The target is a YCII-related domain-containing protein from Emcibacteraceae.

Target sequence: MNRYEVAIYNEAVRQAYAEGKKHPNYDKAWGDLRYLEVEAESEEDALRIVEKHHPPRHGFIIGDIMLLKEFID

Starting nanobody, numbered sequentially rather than by an antibody scheme: QVQLVESGGGVVQAGGSLRLSCAASGSTSRIIVMAWYRQAPGNVRRLVAAIRTILGSTNYEDSVRGRFTISRDNAENTVSLQMNSLKPEDTAIYYCNVILRNPRRRGPDDSWGQGTQVTVSS

This is the structural model for those sequences.
Amino acid sequence: MNRYEVAIYNEAVRQAYAEGKKHPNYDKAWGDLRYLEVEAESEEDALRIVEKHHPPRHGFIIGDIMLLKEFID
Amino acid sequence: QVQLVESGGGVVQAGGSLRLSCAASGSTSRIIVMAWYRQAPGNVRRLVAAIRTILGSTNYEDSVRGRFTISRDNAENTVSLQMNSLKPEDTAIYYCNVILRNPRRRGPDDSWGQGTQVTVSS
């Protein structure tokens, strides 16, 4: 089990704000890069977990993932 | 502090091709996404294509998929947009954009180029 940091933002929110509008489902802060900590068995698993809760079809873009800590059994 | 310099814009006939280029300099190790946006007359800027520098995957606006290709030269911190089968509706100012990893929130999360004009005549 490892700890990852995932950098993520929402492009649909960025676009709405550029048009002078609010996004109907996501607050303005999602237009800025946000950092999520995720515990997962691998990088691929961490990305899958984040995409489940922040799906690309809703405008989310994962920019980067970084291993913060590896847990040794 | 990333500076972006775009090039490659111009005037081209419909059906033609252009290649845009954007060179990044400064604190480029923080760049995690490189992208092209465009702004048509009377409209706001919209995303055209993006490439994730670490993850490697690309994303395209539906209207350009199959015609435009975004690519990156890792050694030179340069992002390019190959534009084929150009149409008059592709006429716009094209802007380079980068997203920067900034976990301490000391400055903006992105940087923009000055823009380069692309004009597609019928």

All structures and effects on binding described here are computed, not measured.

## Variant 1

What happens when the nanobody gains L55V in CDR2 and R105D in CDR3?

Result: Predicted affinity decreases sharply, and the starting design remains the running best. Binder L55 lay against target I62, while R105 had no stable partner. Valine shortens a hydrophobic side chain and aspartate reverses a charge, but with no reliable model of the complex, neither can be singled out.

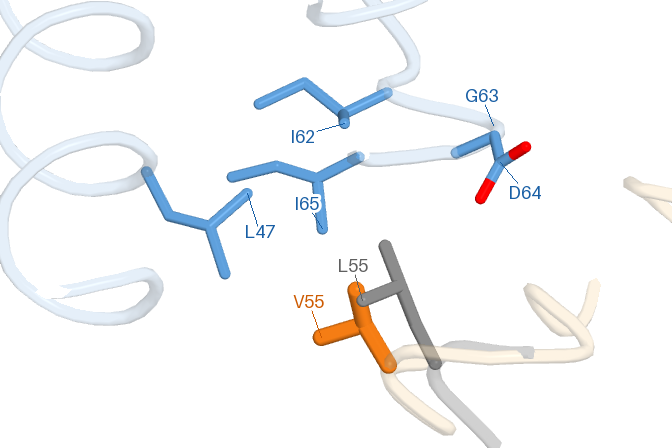
L55V near target I62, G63 and D64, with the old side chain gray, the new one orange and target residues blue. Here and below, any dashes link polar atoms that lie close in one sampled model; only those that persist from model to model count as bonds in the text.

## Variant 2

How do I99R and R104A, both in CDR3, affect binding?

Result: Predicted affinity increases, and both mutations enter the running best. Binder I99 rested on target Y9 and L33. Arginine keeps Y9, lies along target R14 and hydrogen-bonds to the backbone of target G31, which may outweigh the two positive charges being close. Position 104 has no steady contact either way, and binder I54 loses target D64.

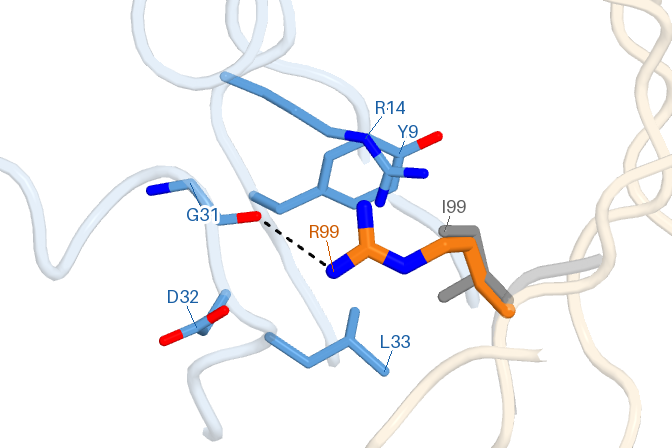
I99R with target Y9, R14, G31 and L33.

## Variant 3

What follows from I32S in CDR1 with N97I in CDR3?

Result: There is a large decrease in predicted affinity, so neither is kept. Binder I32 covered target L33, G63 and D64, and N97 hydrogen-bonded to target R14. Serine offers less nonpolar surface and isoleucine cannot make that bond. Either could matter, but the new binding position is uncertain.

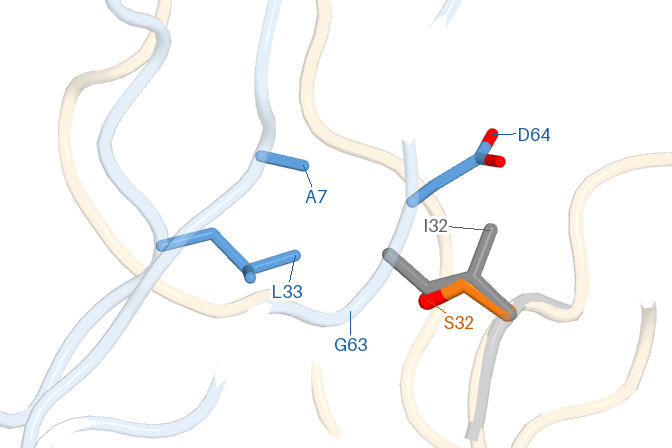
I32S, laid onto the earlier design's pose, with target L33, G63 and D64.

## Variant 4

Each of V33I in CDR1 and D110E in CDR3 adds one carbon. What do they do together?

Result: Predicted affinity increases, and this becomes the running best. Binder V33 only grazed target Y9 and G63, whereas isoleucine sits against both, probably filling spare room. Glutamate preserves the salt bridge to target R14. Binder R52 gains target G63 and I54 regains D64, although binder D109 leaves target L33.

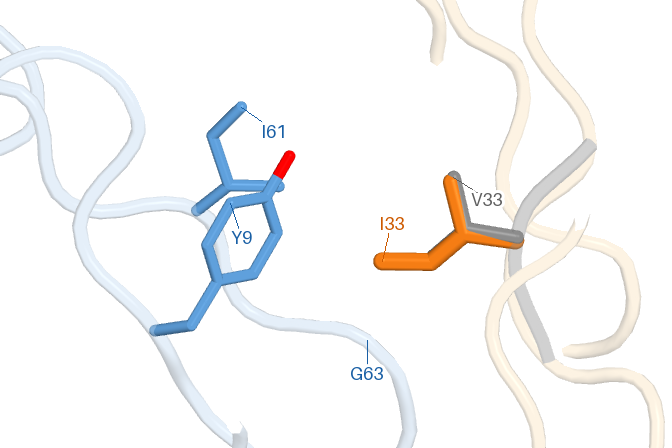
V33I with target Y9, I61 and G63.

## Variant 5

What is the effect of R52V and L55W in CDR2?

Result: The pair increases predicted affinity and is carried forward. Binder position 52 gives up a hydrogen bond to the target I62 backbone but still touches G63. Leucine 55 reached only target D64, while tryptophan spreads across target L47 and I62 through I65. The broad ring plausibly suits this strand, perhaps helped by its smaller neighbour. Binder Y37 also settles against target R14, and R99 against L33.

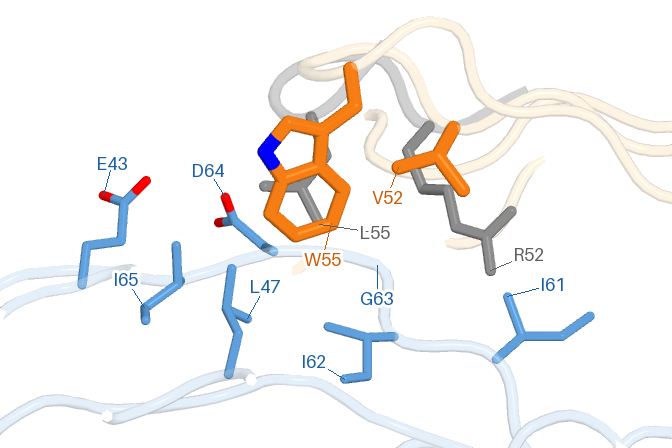
L55W and R52V with target L47 and I61 through I65.

## Variant 6

How does the running best respond to N59G in CDR2 and L100F in CDR3?

Result: Predicted affinity decreases, and both are dropped. Glycine removes the binder's contact with target I61. Phenylalanine, like leucine, merely brushes target L33 and Y35, so its bulk appears to add little. Binder Y37 and W112 also stop packing against target R14.

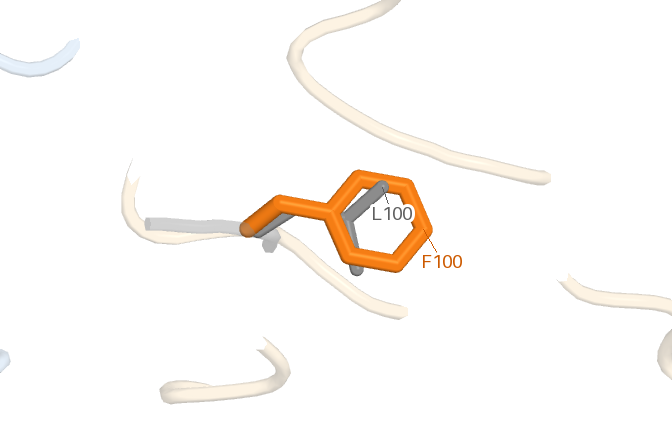
L100F, with no target residue close enough to draw.

## Variant 7

What if leucine goes into both CDR2 and CDR3, through W55L and R99L?

Result: The running best holds, as predicted affinity decreases. Binder position 55 shrinks from a broad footprint to target I62 alone. L99 retains target Y9 and L33 but loses R14 and the G31 hydrogen bond. A new bond from binder R105 to the target L33 backbone apparently does not compensate.

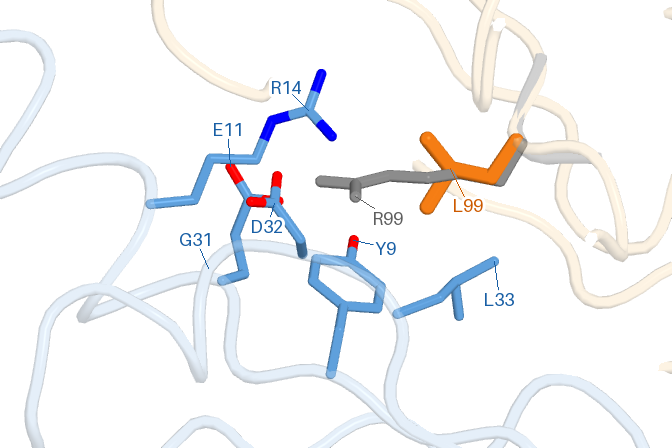
R99L with target Y9, R14, G31 and L33.

## Variant 8

What happens when R99L is paired with P103R, also in CDR3?

Result: Predicted affinity decreases, so the pair is discarded. Binder R103 keeps proline's contact with target Y35 and adds salt bridges to target E5 and E37. However, L99 lacks the G31 bond, and binder positions 37, 99 and 112 all lose packing against target R14. Those losses, or a looser loop without proline, may outweigh the new charge pairs.

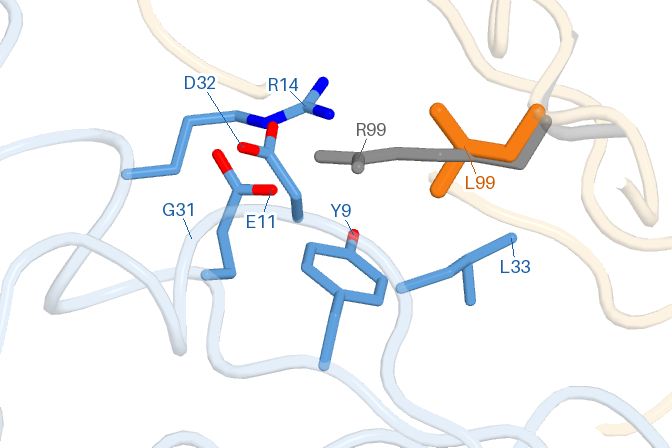
R99L with target Y9, E11, R14 and G31.

## Variant 9

How do the CDR3 mutations R101F and P103L fare?

Result: Predicted affinity decreases steeply, and neither is adopted. Binder F101 touches target Y35 and M66 but cannot reproduce arginine's salt bridge to D64. L103 loses proline's contact with target Y35. Packing around target R14 also thins, suggesting a wider disturbance, despite a new salt bridge from binder R105 to target E5.

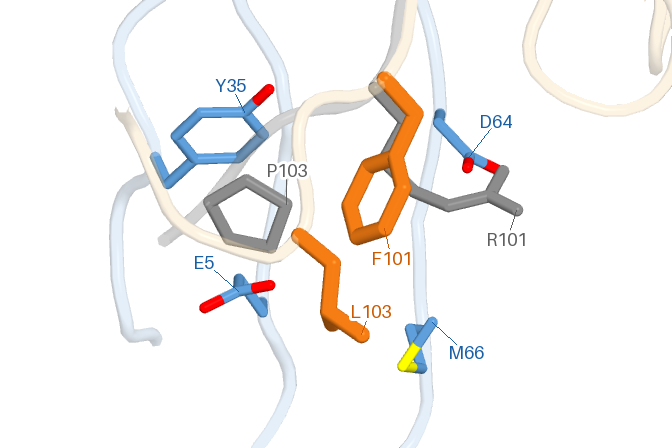
R101F and P103L with target E5, Y35, D64 and M66.

## Variant 10

What comes of I32K in CDR1 with R101S in CDR3?

Result: A decrease in predicted affinity leaves the running best unchanged. Binder K32 takes over the salt bridge to target D64 but gives up isoleucine's packing on L33 and G63. S101 loses target D64 and M66 and only skims Y35. The charge pair is thus relocated at an apparent cost in nonpolar contact.

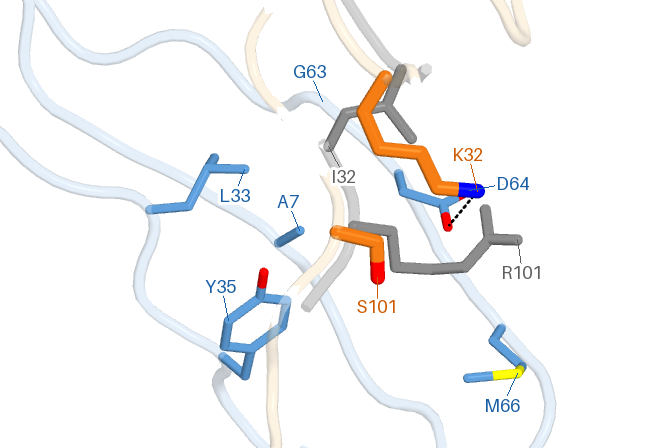
I32K and R101S with target L33, G63, D64 and M66.

## Variant 11

What do I33P in CDR1 and R99I in CDR3 do?

Result: They greatly decrease predicted affinity and are set aside. No dependable binding mode emerges. Proline could distort the backbone where binder I33 met target Y9 and G63, and isoleucine cannot supply arginine's hydrogen bond to target G31.

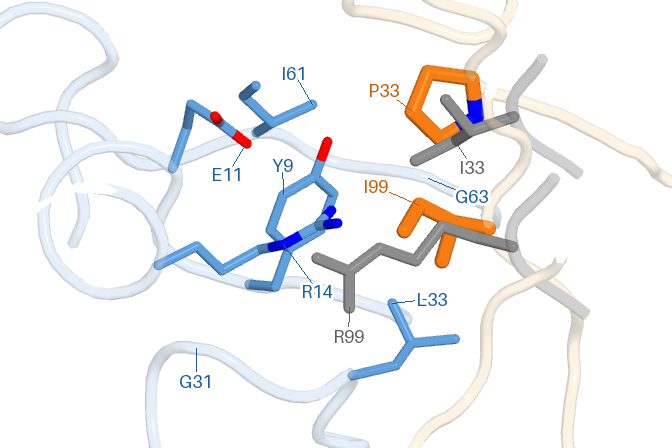
R99I and I33P with target Y9, R14, G31 and G63.

## Variant 12

How does tyrosine fare in both CDR1 and CDR2, as I32Y and W55Y?

Result: Predicted affinity decreases greatly, and neither tyrosine stays. The model cannot place this nanobody with confidence. A ring at binder position 32 may crowd target L33, G63 and D64, while tyrosine at 55 offers the target strand less surface than tryptophan.

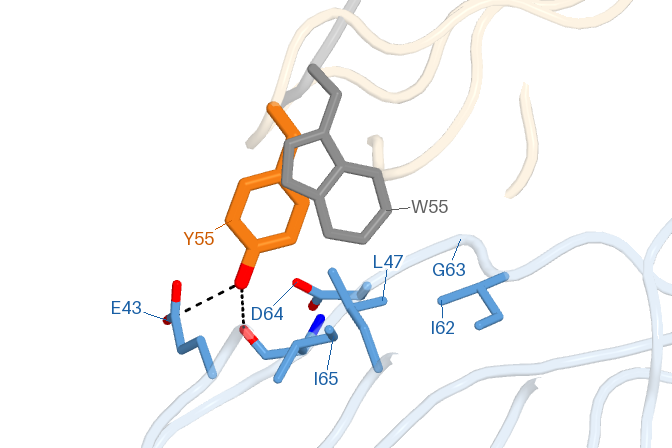
W55Y with target L47 and I62 through I65.

## Variant 13

What happens with V52Q in CDR2 alongside R99L in CDR3?

Result: The variant is dropped after a large decrease in predicted affinity. Binder Q52 trades packing on target G63 for a hydrogen bond to the I62 backbone, as arginine once made. L99 again lacks target G31 and R14. The contacts do not clearly explain why the decrease is so large.

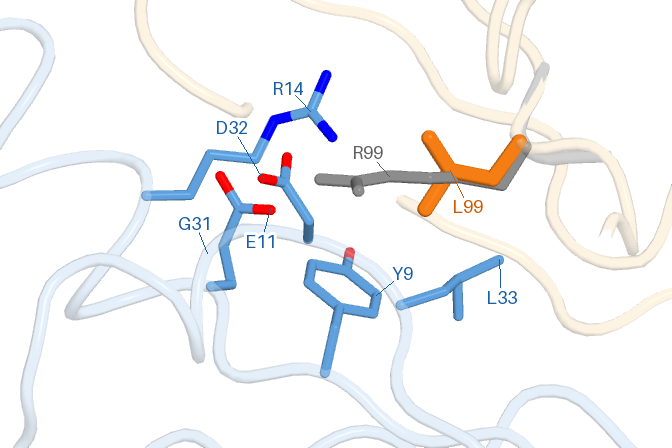
R99L with target Y9, R14, G31 and L33.

## Variant 14

What is the outcome of I32E in CDR1 and I54H in CDR2?

Result: Predicted affinity decreases, so the running best stands. Binder E32 hydrogen-bonds to the target D64 backbone but loses G63 and sets its negative charge beside D64's. H54 still touches target D64 and adds hydrogen bonds to it and E43, yet binder W55 gains E43 while losing I62 and D64. Repulsion and this shifted packing may outweigh the added bonds.

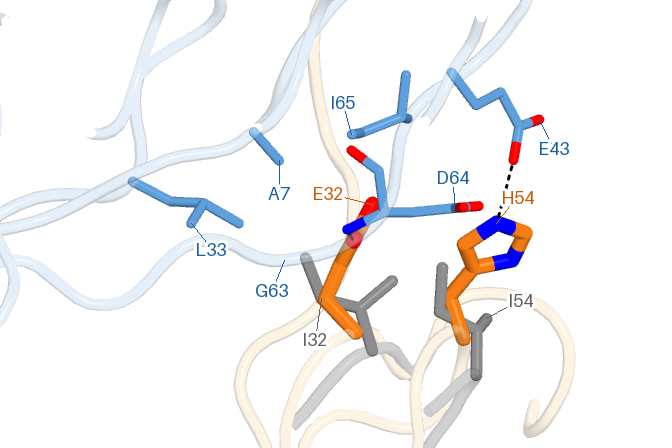
I32E and I54H with target L33, E43, G63 and D64.

## Variant 15

How do I33D in CDR1 and L100P in CDR3 change the prediction?

Result: Predicted affinity decreases, and neither is retained. Binder D33 exchanges packing on target Y9 and G63 for a salt bridge to R14, while position 100 remains peripheral. Binder R30 gains target D64 and I65, but Y37 loses its hydrogen bond to target E11 and its packing on E11 and R14. The new polar contacts seem a poor trade.

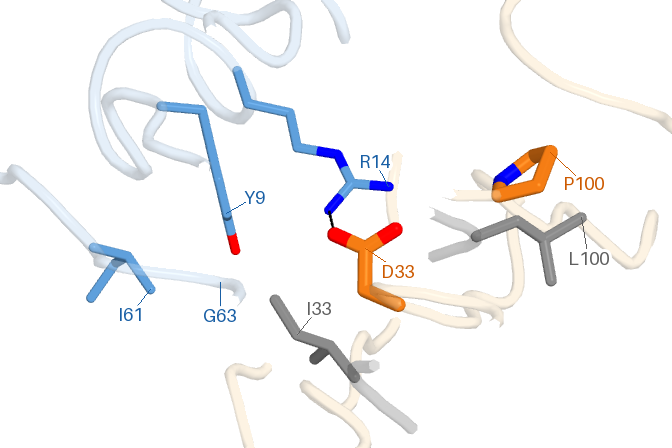
I33D and L100P with target Y9, R14, I61 and G63.

## Variant 16

What results from R99L with E110D, both in CDR3?

Result: Predicted affinity decreases by a wide margin, and the pair is rejected. Binder D110 still forms the salt bridge to target R14, but L99 loses R14 and the G31 bond. Binder W112 also leaves target R14 and Y37 stops packing on E11, so the salt bridge alone seems insufficient.

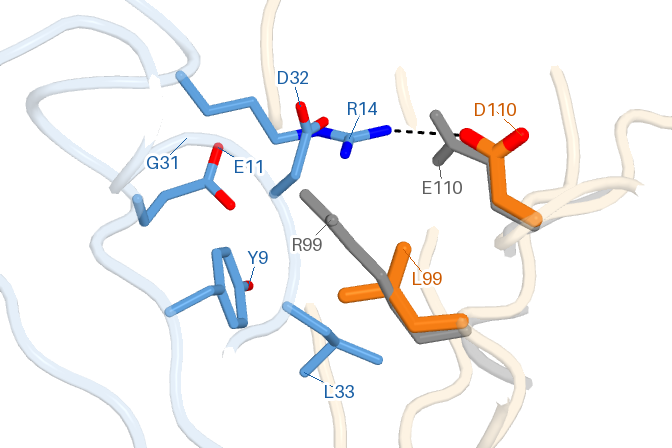
R99L and E110D with target Y9, E11, R14 and G31.

## Variant 17

What if E110D comes with R99A instead?

Result: Predicted affinity decreases relative to the running best, which is kept. Of arginine's contacts, binder A99 retains only a faint touch on target L33, while D110 still pairs with target R14. The decrease is milder than with leucine despite less packing at position 99, which the contacts do not readily explain.

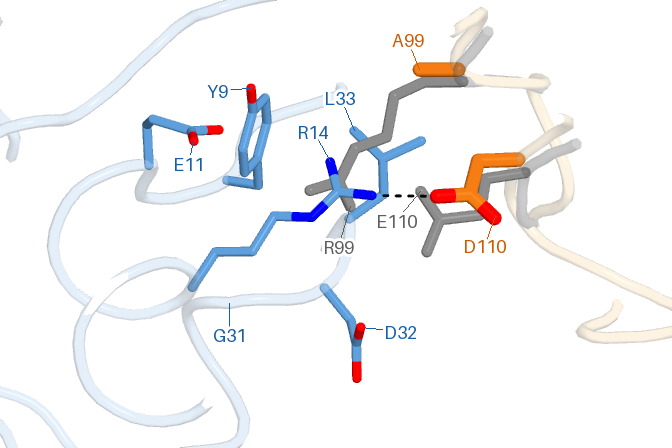
R99A and E110D with target Y9, R14, G31 and L33.

## Variant 18

How does I32F in CDR1 combine with R99A in CDR3?

Result: Predicted affinity decreases heavily, and both are left out. The complex is too uncertain to assign contacts. Alanine cannot span target Y9, R14 and G31 as binder R99 did, and phenylalanine may fit poorly in isoleucine's place over target L33 and G63.

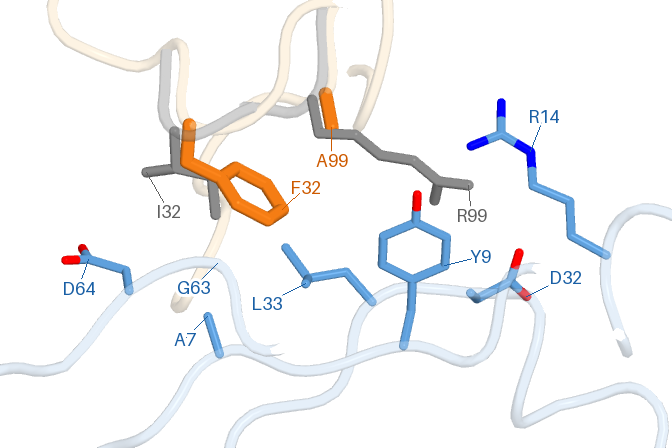
I32F and R99A with target Y9, R14, L33, G63 and D64.

## Variant 19

What happens with I32H and I33F, side by side in CDR1?

Result: The decrease in predicted affinity is large, and neither is carried forward. No reliable arrangement is found. The binder's two isoleucines lay against target Y9, L33, G63 and D64, and two rigid rings may be too bulky for that surface.

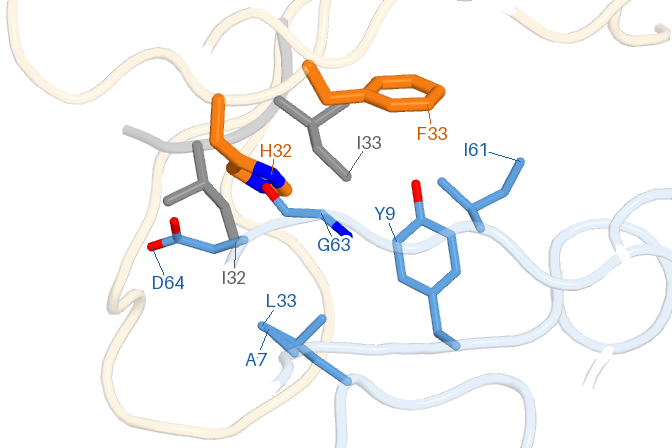
I32H and I33F with target Y9, L33, G63 and D64.

## What the predictions favor

The overall best is variant 5, with a confidently modelled interface and much higher predicted affinity than the start. It carries V33I, R52V, L55W, I99R, R104A and D110E. Mutations came in pairs, so individual contributions remain inferences.

Final sequence: QVQLVESGGGVVQAGGSLRLSCAASGSTSRIIIMAWYRQAPGNVRRLVAAIVTIWGSTNYEDSVRGRFTISRDNAENTVSLQMNSLKPEDTAIYYCNVRLRNPARRGPDESWGQGTQVTVSS

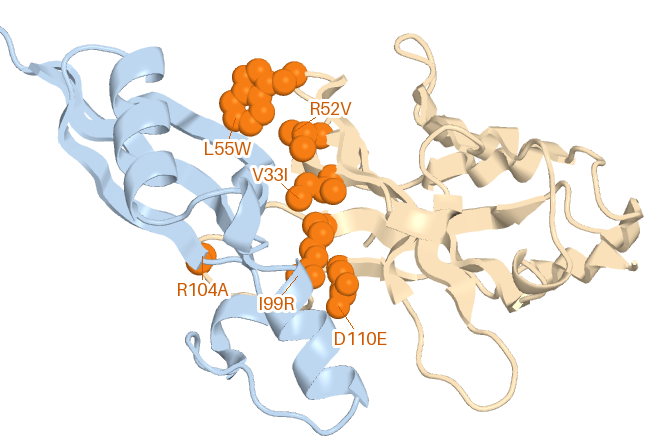
The final complex, with the target pale blue, the binder pale orange and side chains that differ from the start as orange spheres.

Along the target's I61 to M66 strand and nearby Y9, L33 and L47, the predictions favor fitted hydrophobic packing: isoleucine at binder positions 32, 33 and 54, valine at 52 and tryptophan at 55. Binder N59 touches target I61, R101 supplies a positive partner for target D64, and N102 and P103 hold target Y35.

Around target R14, they favor binder R99 reaching the G31 backbone, an acidic side chain at 110, and aromatic packing from framework Y37 and W112. Binder Y37 also hydrogen-bonds to target E11 and R14, and R46 pairs with target E19.

The predictions argue against rings or charges at binder positions 32 and 33, smaller residues at 55, nonpolar replacements for R99, and removing the charge at 101. New salt bridges and hydrogen bonds do not raise predicted affinity in the variants that lose existing packing to gain them.